User: The target is the FKBP-type PPIase domain of trigger factor from Pseudomonas fluorescens.

Target sequence: EDQLNIDFVGKVDGEAFAGGSAKGTQLVLGSNRMIPGFEDGLVGAKAGEERVLNLEFPADYQNLDLAGKAAEFTVTVNSVSEPKLP

Starting nanobody, numbered sequentially along the chain: QVQLVESGGGLVQPGGSLRLSCVASGFTFDSDFHIRMGWFRQAPGKEREGLSIINTNGGEYTSYSDSVKGRFTISRDNAKNTVYLQMNSLKPEDTAVYYCVAFDAFKISYDTYWGQGTQVTVSS

A model of the two together, with the target as the first chain:
């Protein structure tokens, strides 16, 4: 599992929303802590890469303001740490 | 450790009212500006349904699902670390287990804290 440091900006209907943007976020791919598709969209990413993810919040998402909405995330990968081997 | 404890459920006749309470511990309202609280419910054999959310610091912000807008009101008492759900004009369809939830509104994760639930039964 790769560990990434990322920046991201999320938009719903072209507008940034609270909690949709962050800088310097540590993310372990495969942790399944993020909304569906977010981690999958970063598999194989390299440091310095930018990816645009088009995702949808689950209909039962805890934040009612976002549930069921489509969002576009622009993700910048700052660094990638390789998987640890036993 | 975040813990949420609901109370106030019970049996009520159609058209009646109930007020649910949820006492939070493991964080303090006003000091964790990212945290929002809310209510979900789940009737037997049905999917969980989000009902309402409220912020825990600053000016009061609330949001409601269409299914309860106009009948249910979420509120808070930050001095007691407590949120409430005032449920009016109750219908048999409102019969469910009601859950208090807490989540970080500044994250796009699934990390949600759930209470144990309180049963609400609307029946004549």

All structures and binding effects here are computed, not measured.

Binder I108, in CDR3, nestles among target F8, M34, F38, F57 and F73, with a backbone-to-backbone hydrogen bond to target I35. What's the binding verdict on I108→W?

Expert: Unfavorable: weaker predicted binding. The candidate has no reliable placement on the target. Tryptophan is probably too bulky for this hydrophobic pocket.

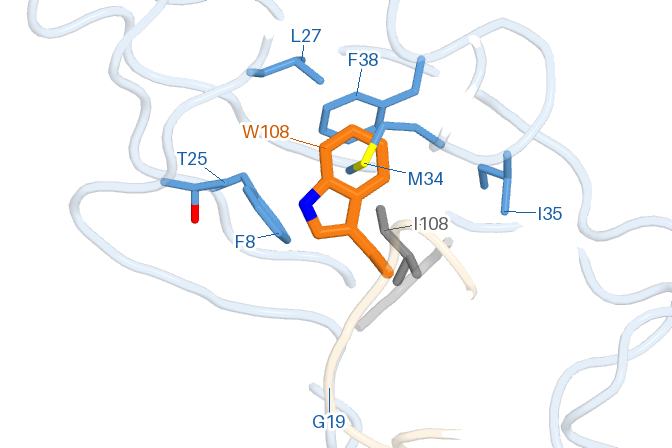
I108→W overlaid on the earlier pose near target F8, M34 and F38, with the old side chain gray, the new one orange and target residues blue. The close-ups each come from a single predicted structure, whose polar contacts are dashed; the text goes by what most predictions agree on, which may be fewer bonds.

User: Binder Y110, in CDR3, lies against target P58 and Y61, and its backbone hydrogen-bonds to that of target R33. Rate Y110→P: helps, hurts, or neutral?

Expert: Hurts, by prediction. No dependable bound arrangement emerges. Proline lacks an amide hydrogen and restricts the backbone, so it may disrupt the pairing with target R33.

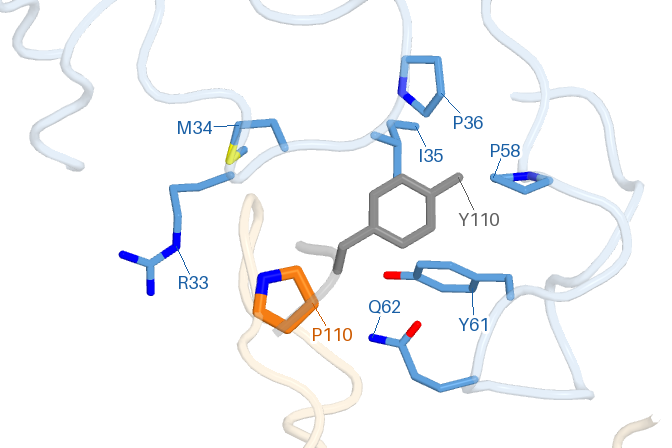
Y110→P overlaid on the earlier pose, near target R33, P58 and Y61.

User: Binder D111, in CDR3, forms a salt bridge with target R33. Does the D111→G candidate bind more tightly than the best design so far?

Expert: No, it is expected to bind less tightly. Its placement is uncertain. Glycine removes the charge and may also loosen the loop.

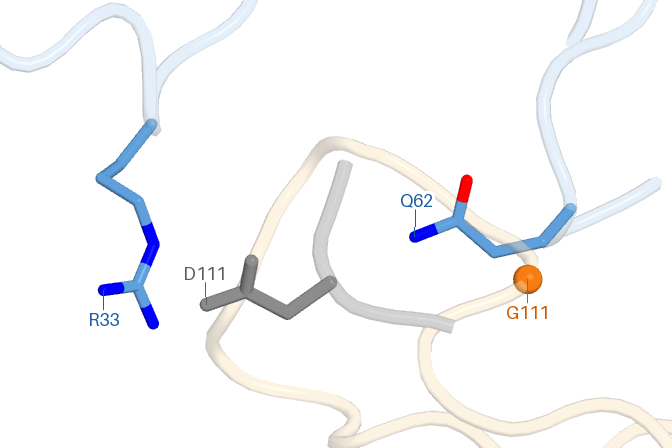
D111→G overlaid on the earlier pose, near target R33 and Q62.

User: True or false: D111→M, replacing that same partner of target R33, would cost some binding.

Expert: True, predicted binding falls, and again the pose is unresolved. Since both glycine and methionine fall short, aspartate's charge or short polar shape probably suits this spot.

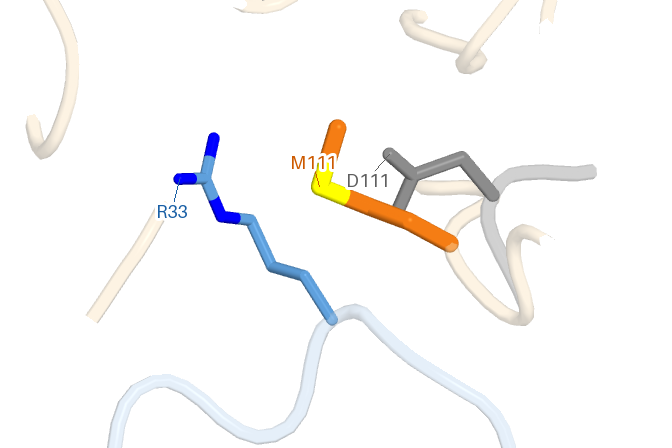
D111→M beside target R33.

User: Binder T112, in CDR3, touches and hydrogen-bonds to target Q62. Should I prioritize T112→Q when choosing which binders to make?

Expert: No particular reason; modelled binding is about the same, so the starting design stays. Glutamine keeps the contact with target Q62 without the hydrogen bond, suggesting that bond contributes little.

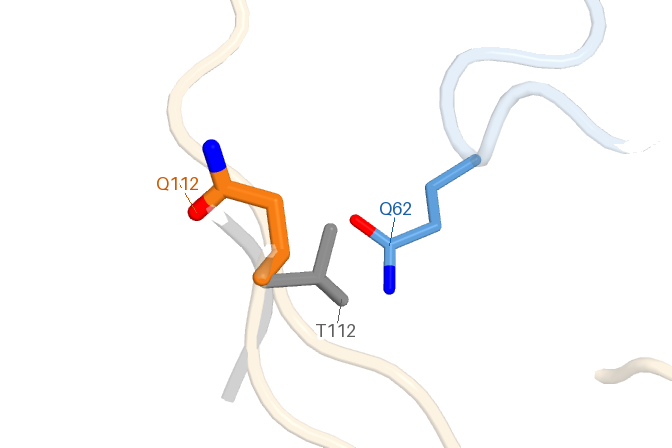
T112→Q beside target Q62.

User: What's the verdict on T112→A, at the same contact with target Q62?

Expert: Favorable: stronger predicted binding, making this the best design so far. Alanine still rests against target Q62, and binder F106 gains contact with target A18. Both replacements give up the hydrogen bond, but only the small one helps, perhaps by letting the loop settle closer.

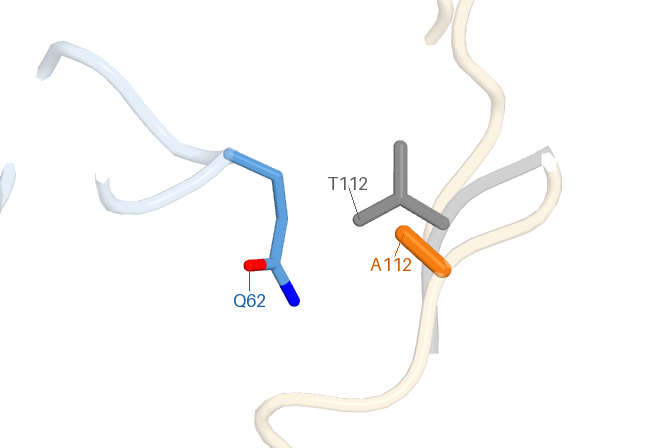
T112→A beside target Q62.

User: With A112 carried forward, binder I108 still occupies the pocket of target F8, M34, F38, F57 and F73. Does I108→Y help, hurt, or make no difference?

Expert: It hurts predicted binding badly. No convincing complex forms. As with tryptophan, a large rigid ring probably fits poorly, even in a pocket lined with aromatics.

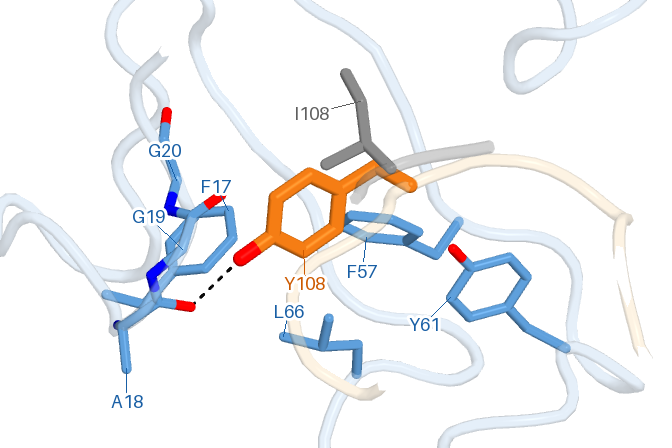
I108→Y with target F17, F57 and Y61.

User: Binder F103, in CDR3, leans on target Q62 and N63. Does the F103→T candidate bind more tightly than the best design so far?

Expert: No, far less tightly in the prediction. Its contacts cannot be assigned with confidence. Threonine is probably too small to cover the stretch of target loop that the ring covers.

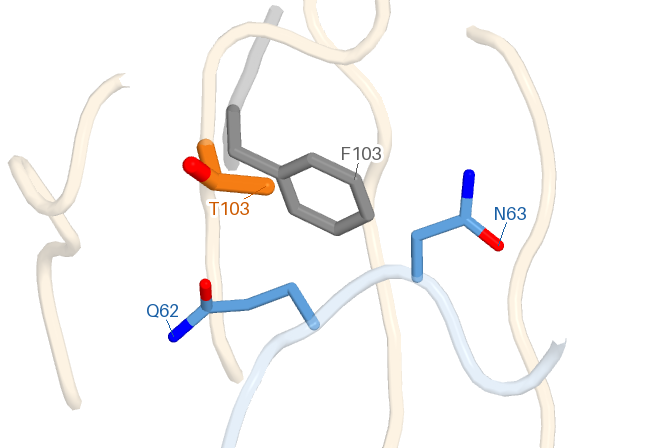
F103→T beside target Q62 and N63.

User: Binder R36, in CDR1, makes a salt bridge with target D65. True or false: R36→W would cost some binding.

Expert: False; computed binding is roughly retained, and R36 stays. Tryptophan finds no lasting target contact, while binder I108 gains a backbone hydrogen bond to target Y61. Either the salt bridge matters little or the new bond offsets its loss.

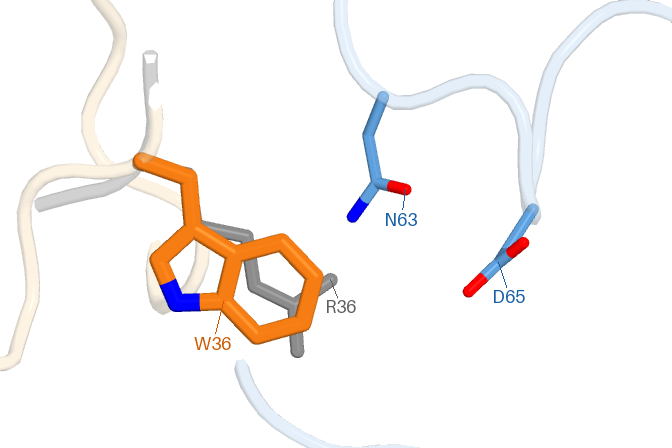
R36→W near target N63 and D65.

User: Binder F106, in CDR3, sits against target A18 and G19. Should I prioritize F106→R?

Expert: No particular reason; predicted binding hardly moves, so F106 stays. Arginine only grazes target G19, and the backbone bond from binder I108 to target Y61 appears here too. The ring's contact seems dispensable.

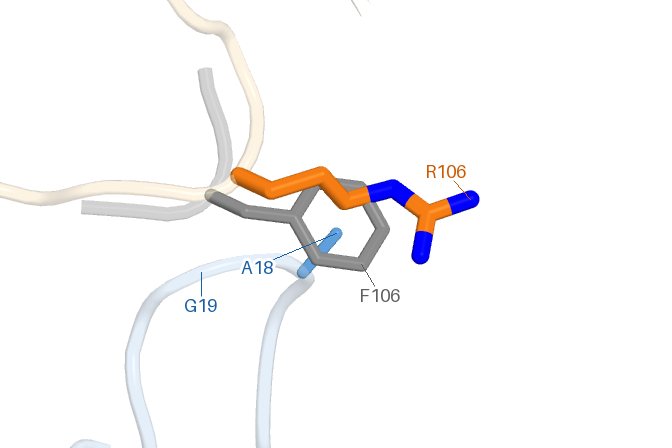
F106→R near target A18 and G19.

User: Binder I53, in CDR2, contacts target L64. What's the binding verdict on I53→W?

Expert: Unfavorable: much weaker predicted binding. The candidate cannot be placed reliably. Isoleucine against leucine is a compact hydrophobic match, which tryptophan probably overcrowds.

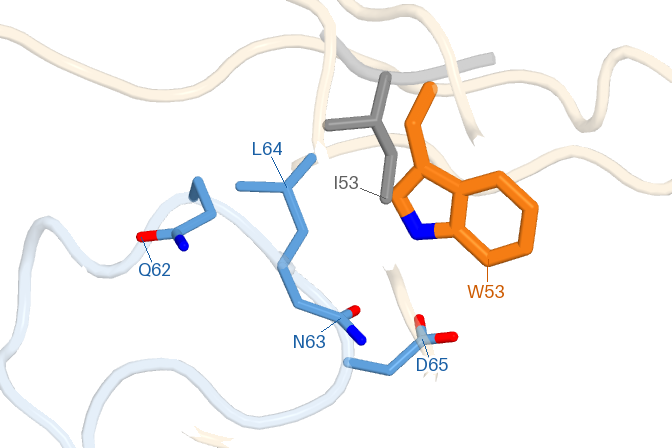
I53→W with target Q62, N63, L64 and D65.

User: Back at binder I108, in the target's phenylalanine-rich pocket, rate I108→Q: helps, hurts, or neutral?

Expert: Hurts, with a large computed loss and no trustworthy pose. Burying a polar amide among nonpolar side chains is likely costly. Together with the aromatic candidates, this suggests that the pocket selects for both modest size and hydrophobicity.

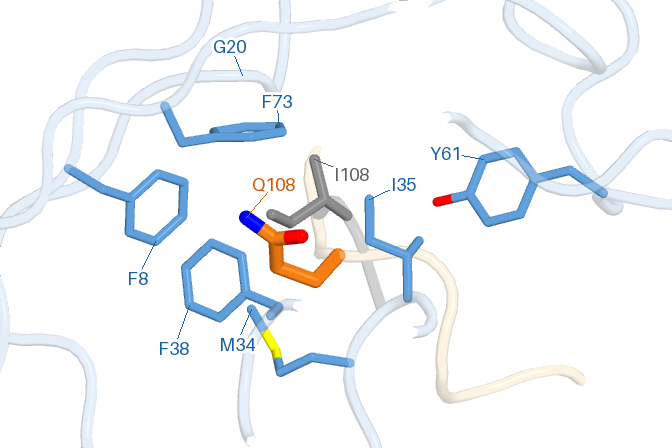
I108→Q overlaid on the earlier pose, among target F8, M34, F38 and F73.

User: Binder V101, in CDR3, just brushes target Q62. Does the V101→T candidate bind more tightly than the best design so far?

Expert: No, about as tightly by prediction, so V101 stays. Threonine makes no persistent target contact, and the salt bridge from binder D111 to target R33 disappears. That hints that the losses on replacing D111 involve more than the bridge alone.

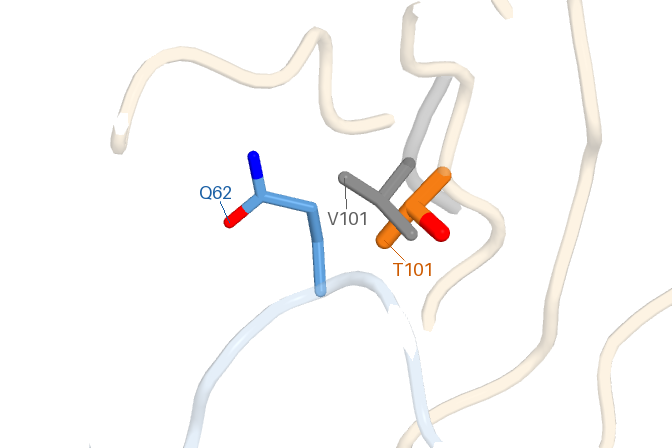
V101→T near target Q62.

User: Binder Y110 now hydrogen-bonds to target D60, besides touching target P58 and Y61 and pairing backbones with R33. True or false: Y110→L would cost some binding.

Expert: False; it gains predicted binding, and L110 joins A112 in the best design so far. Leucine keeps the backbone bond to target R33 and the contact with target Y61, trading P58 and D60 for M34 and I35. It probably fits that hydrophobic patch better while preserving the backbone pairing that proline may disturb.

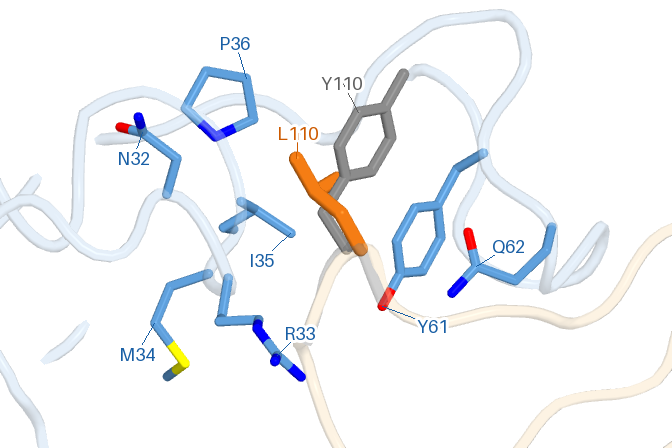
Y110→L among target R33, M34, I35 and Y61.

User: In that design, binder F103 still lies along target Q62 and N63. Should I prioritize F103→H?

Expert: No, deprioritize it; predicted binding falls sharply. Histidine touches the same residues, so the contacts do not explain the loss. Given the threonine result, the position may need a large nonpolar face despite its polar neighbours.

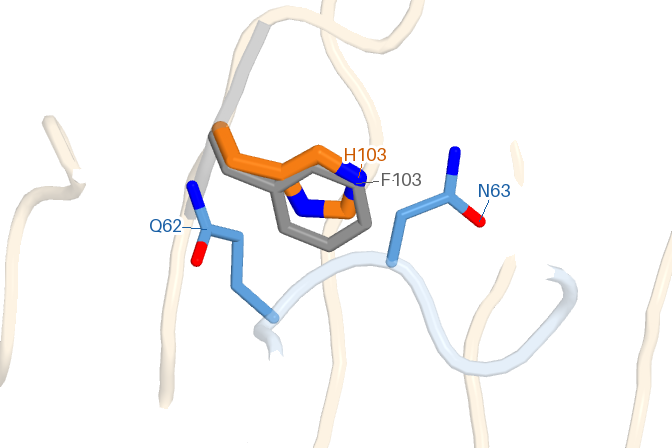
F103→H beside target Q62 and N63.

User: What's the verdict on I53→F, at the binder's contact with target L64?

Expert: Unfavorable: weaker modelled binding, so I53 stays. Phenylalanine reaches target Q62 as well as L64, but extra contact need not mean a better fit. As with tryptophan, the ring may be too bulky here.

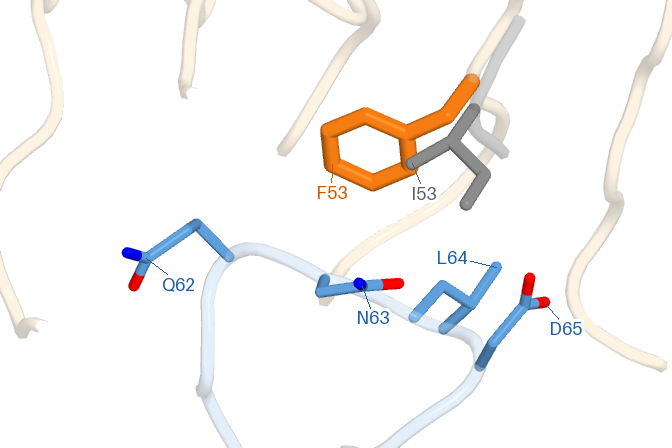
I53→F beside target Q62 and L64.

User: Binder K107, in CDR3, makes only glancing contact with target G19 and Y61. Rate K107→S: helps, hurts, or neutral?

Expert: Helps, by prediction, and the substitution is kept. S107 makes a backbone hydrogen bond to target Y61, and binder I108 now also reaches target F17. Shedding a long, little-used side chain may let the loop seat more fully in the pocket.

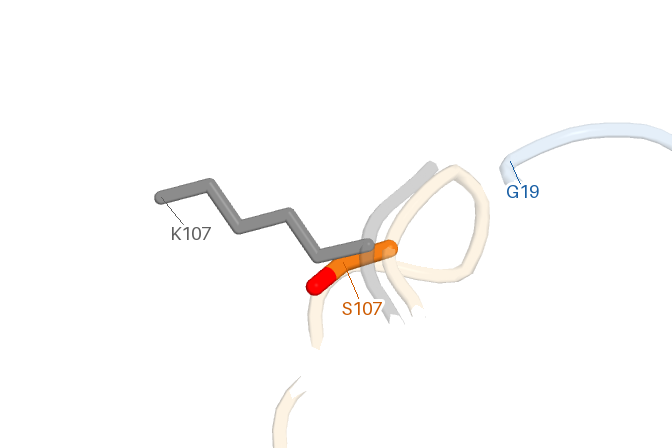
K107→S near target G19.

User: Which design comes out best overall?

Expert: The one carrying T112→A, Y110→L and K107→S: QVQLVESGGGLVQPGGSLRLSCVASGFTFDSDFHIRMGWFRQAPGKEREGLSIINTNGGEYTSYSDSVKGRFTISRDNAKNTVYLQMNSLKPEDTAVYYCVAFDAFSISLDAYWGQGTQVTVSS

It is predicted to bind far better than the start, with moderate confidence in the modelled interface.

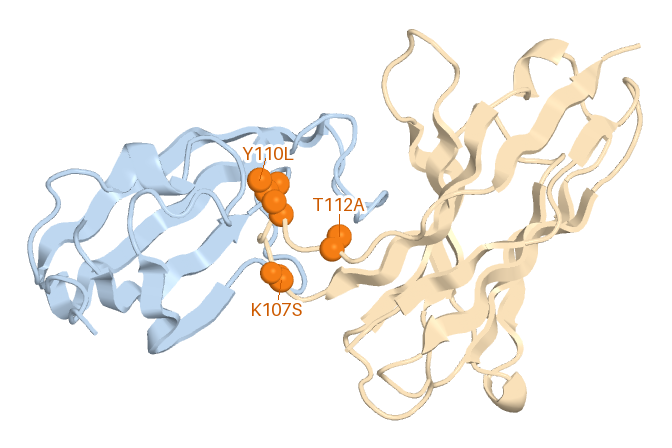
The whole final complex, with the target pale blue, the binder pale orange and the side chains that differ from the start as orange spheres.

User: What does this target want from a binder?

Expert: The predictions favor a CDR3 that places a compact hydrophobic side chain, I108, in the pocket of target F8, F17, M34, F38, F57 and F73, with backbone bonds to target I35 and R33. Around it they favor leucine at binder position 110, against target M34 and I35, and small residues at 107 and 112, namely serine and alanine. Aspartate is preferred at 111, though perhaps not only for its salt bridge.

Along the target loop from Q62 to L64, they favor the nonpolar ring of binder F103 and the aliphatic I53. Binder positions 36, 101 and 106 each tolerate the one substitution tried. In the final model, binder F40 touches target D60 and Q62, binder R48 pairs with target D60, and binder Y61 and S63 hydrogen-bond to target D65, but no candidate tests these residues.

The predictions argue against large aromatics or a polar amide at binder position 108, aromatic bulk at 53, smaller or more polar residues at 103, proline at 110, and glycine or methionine at 111.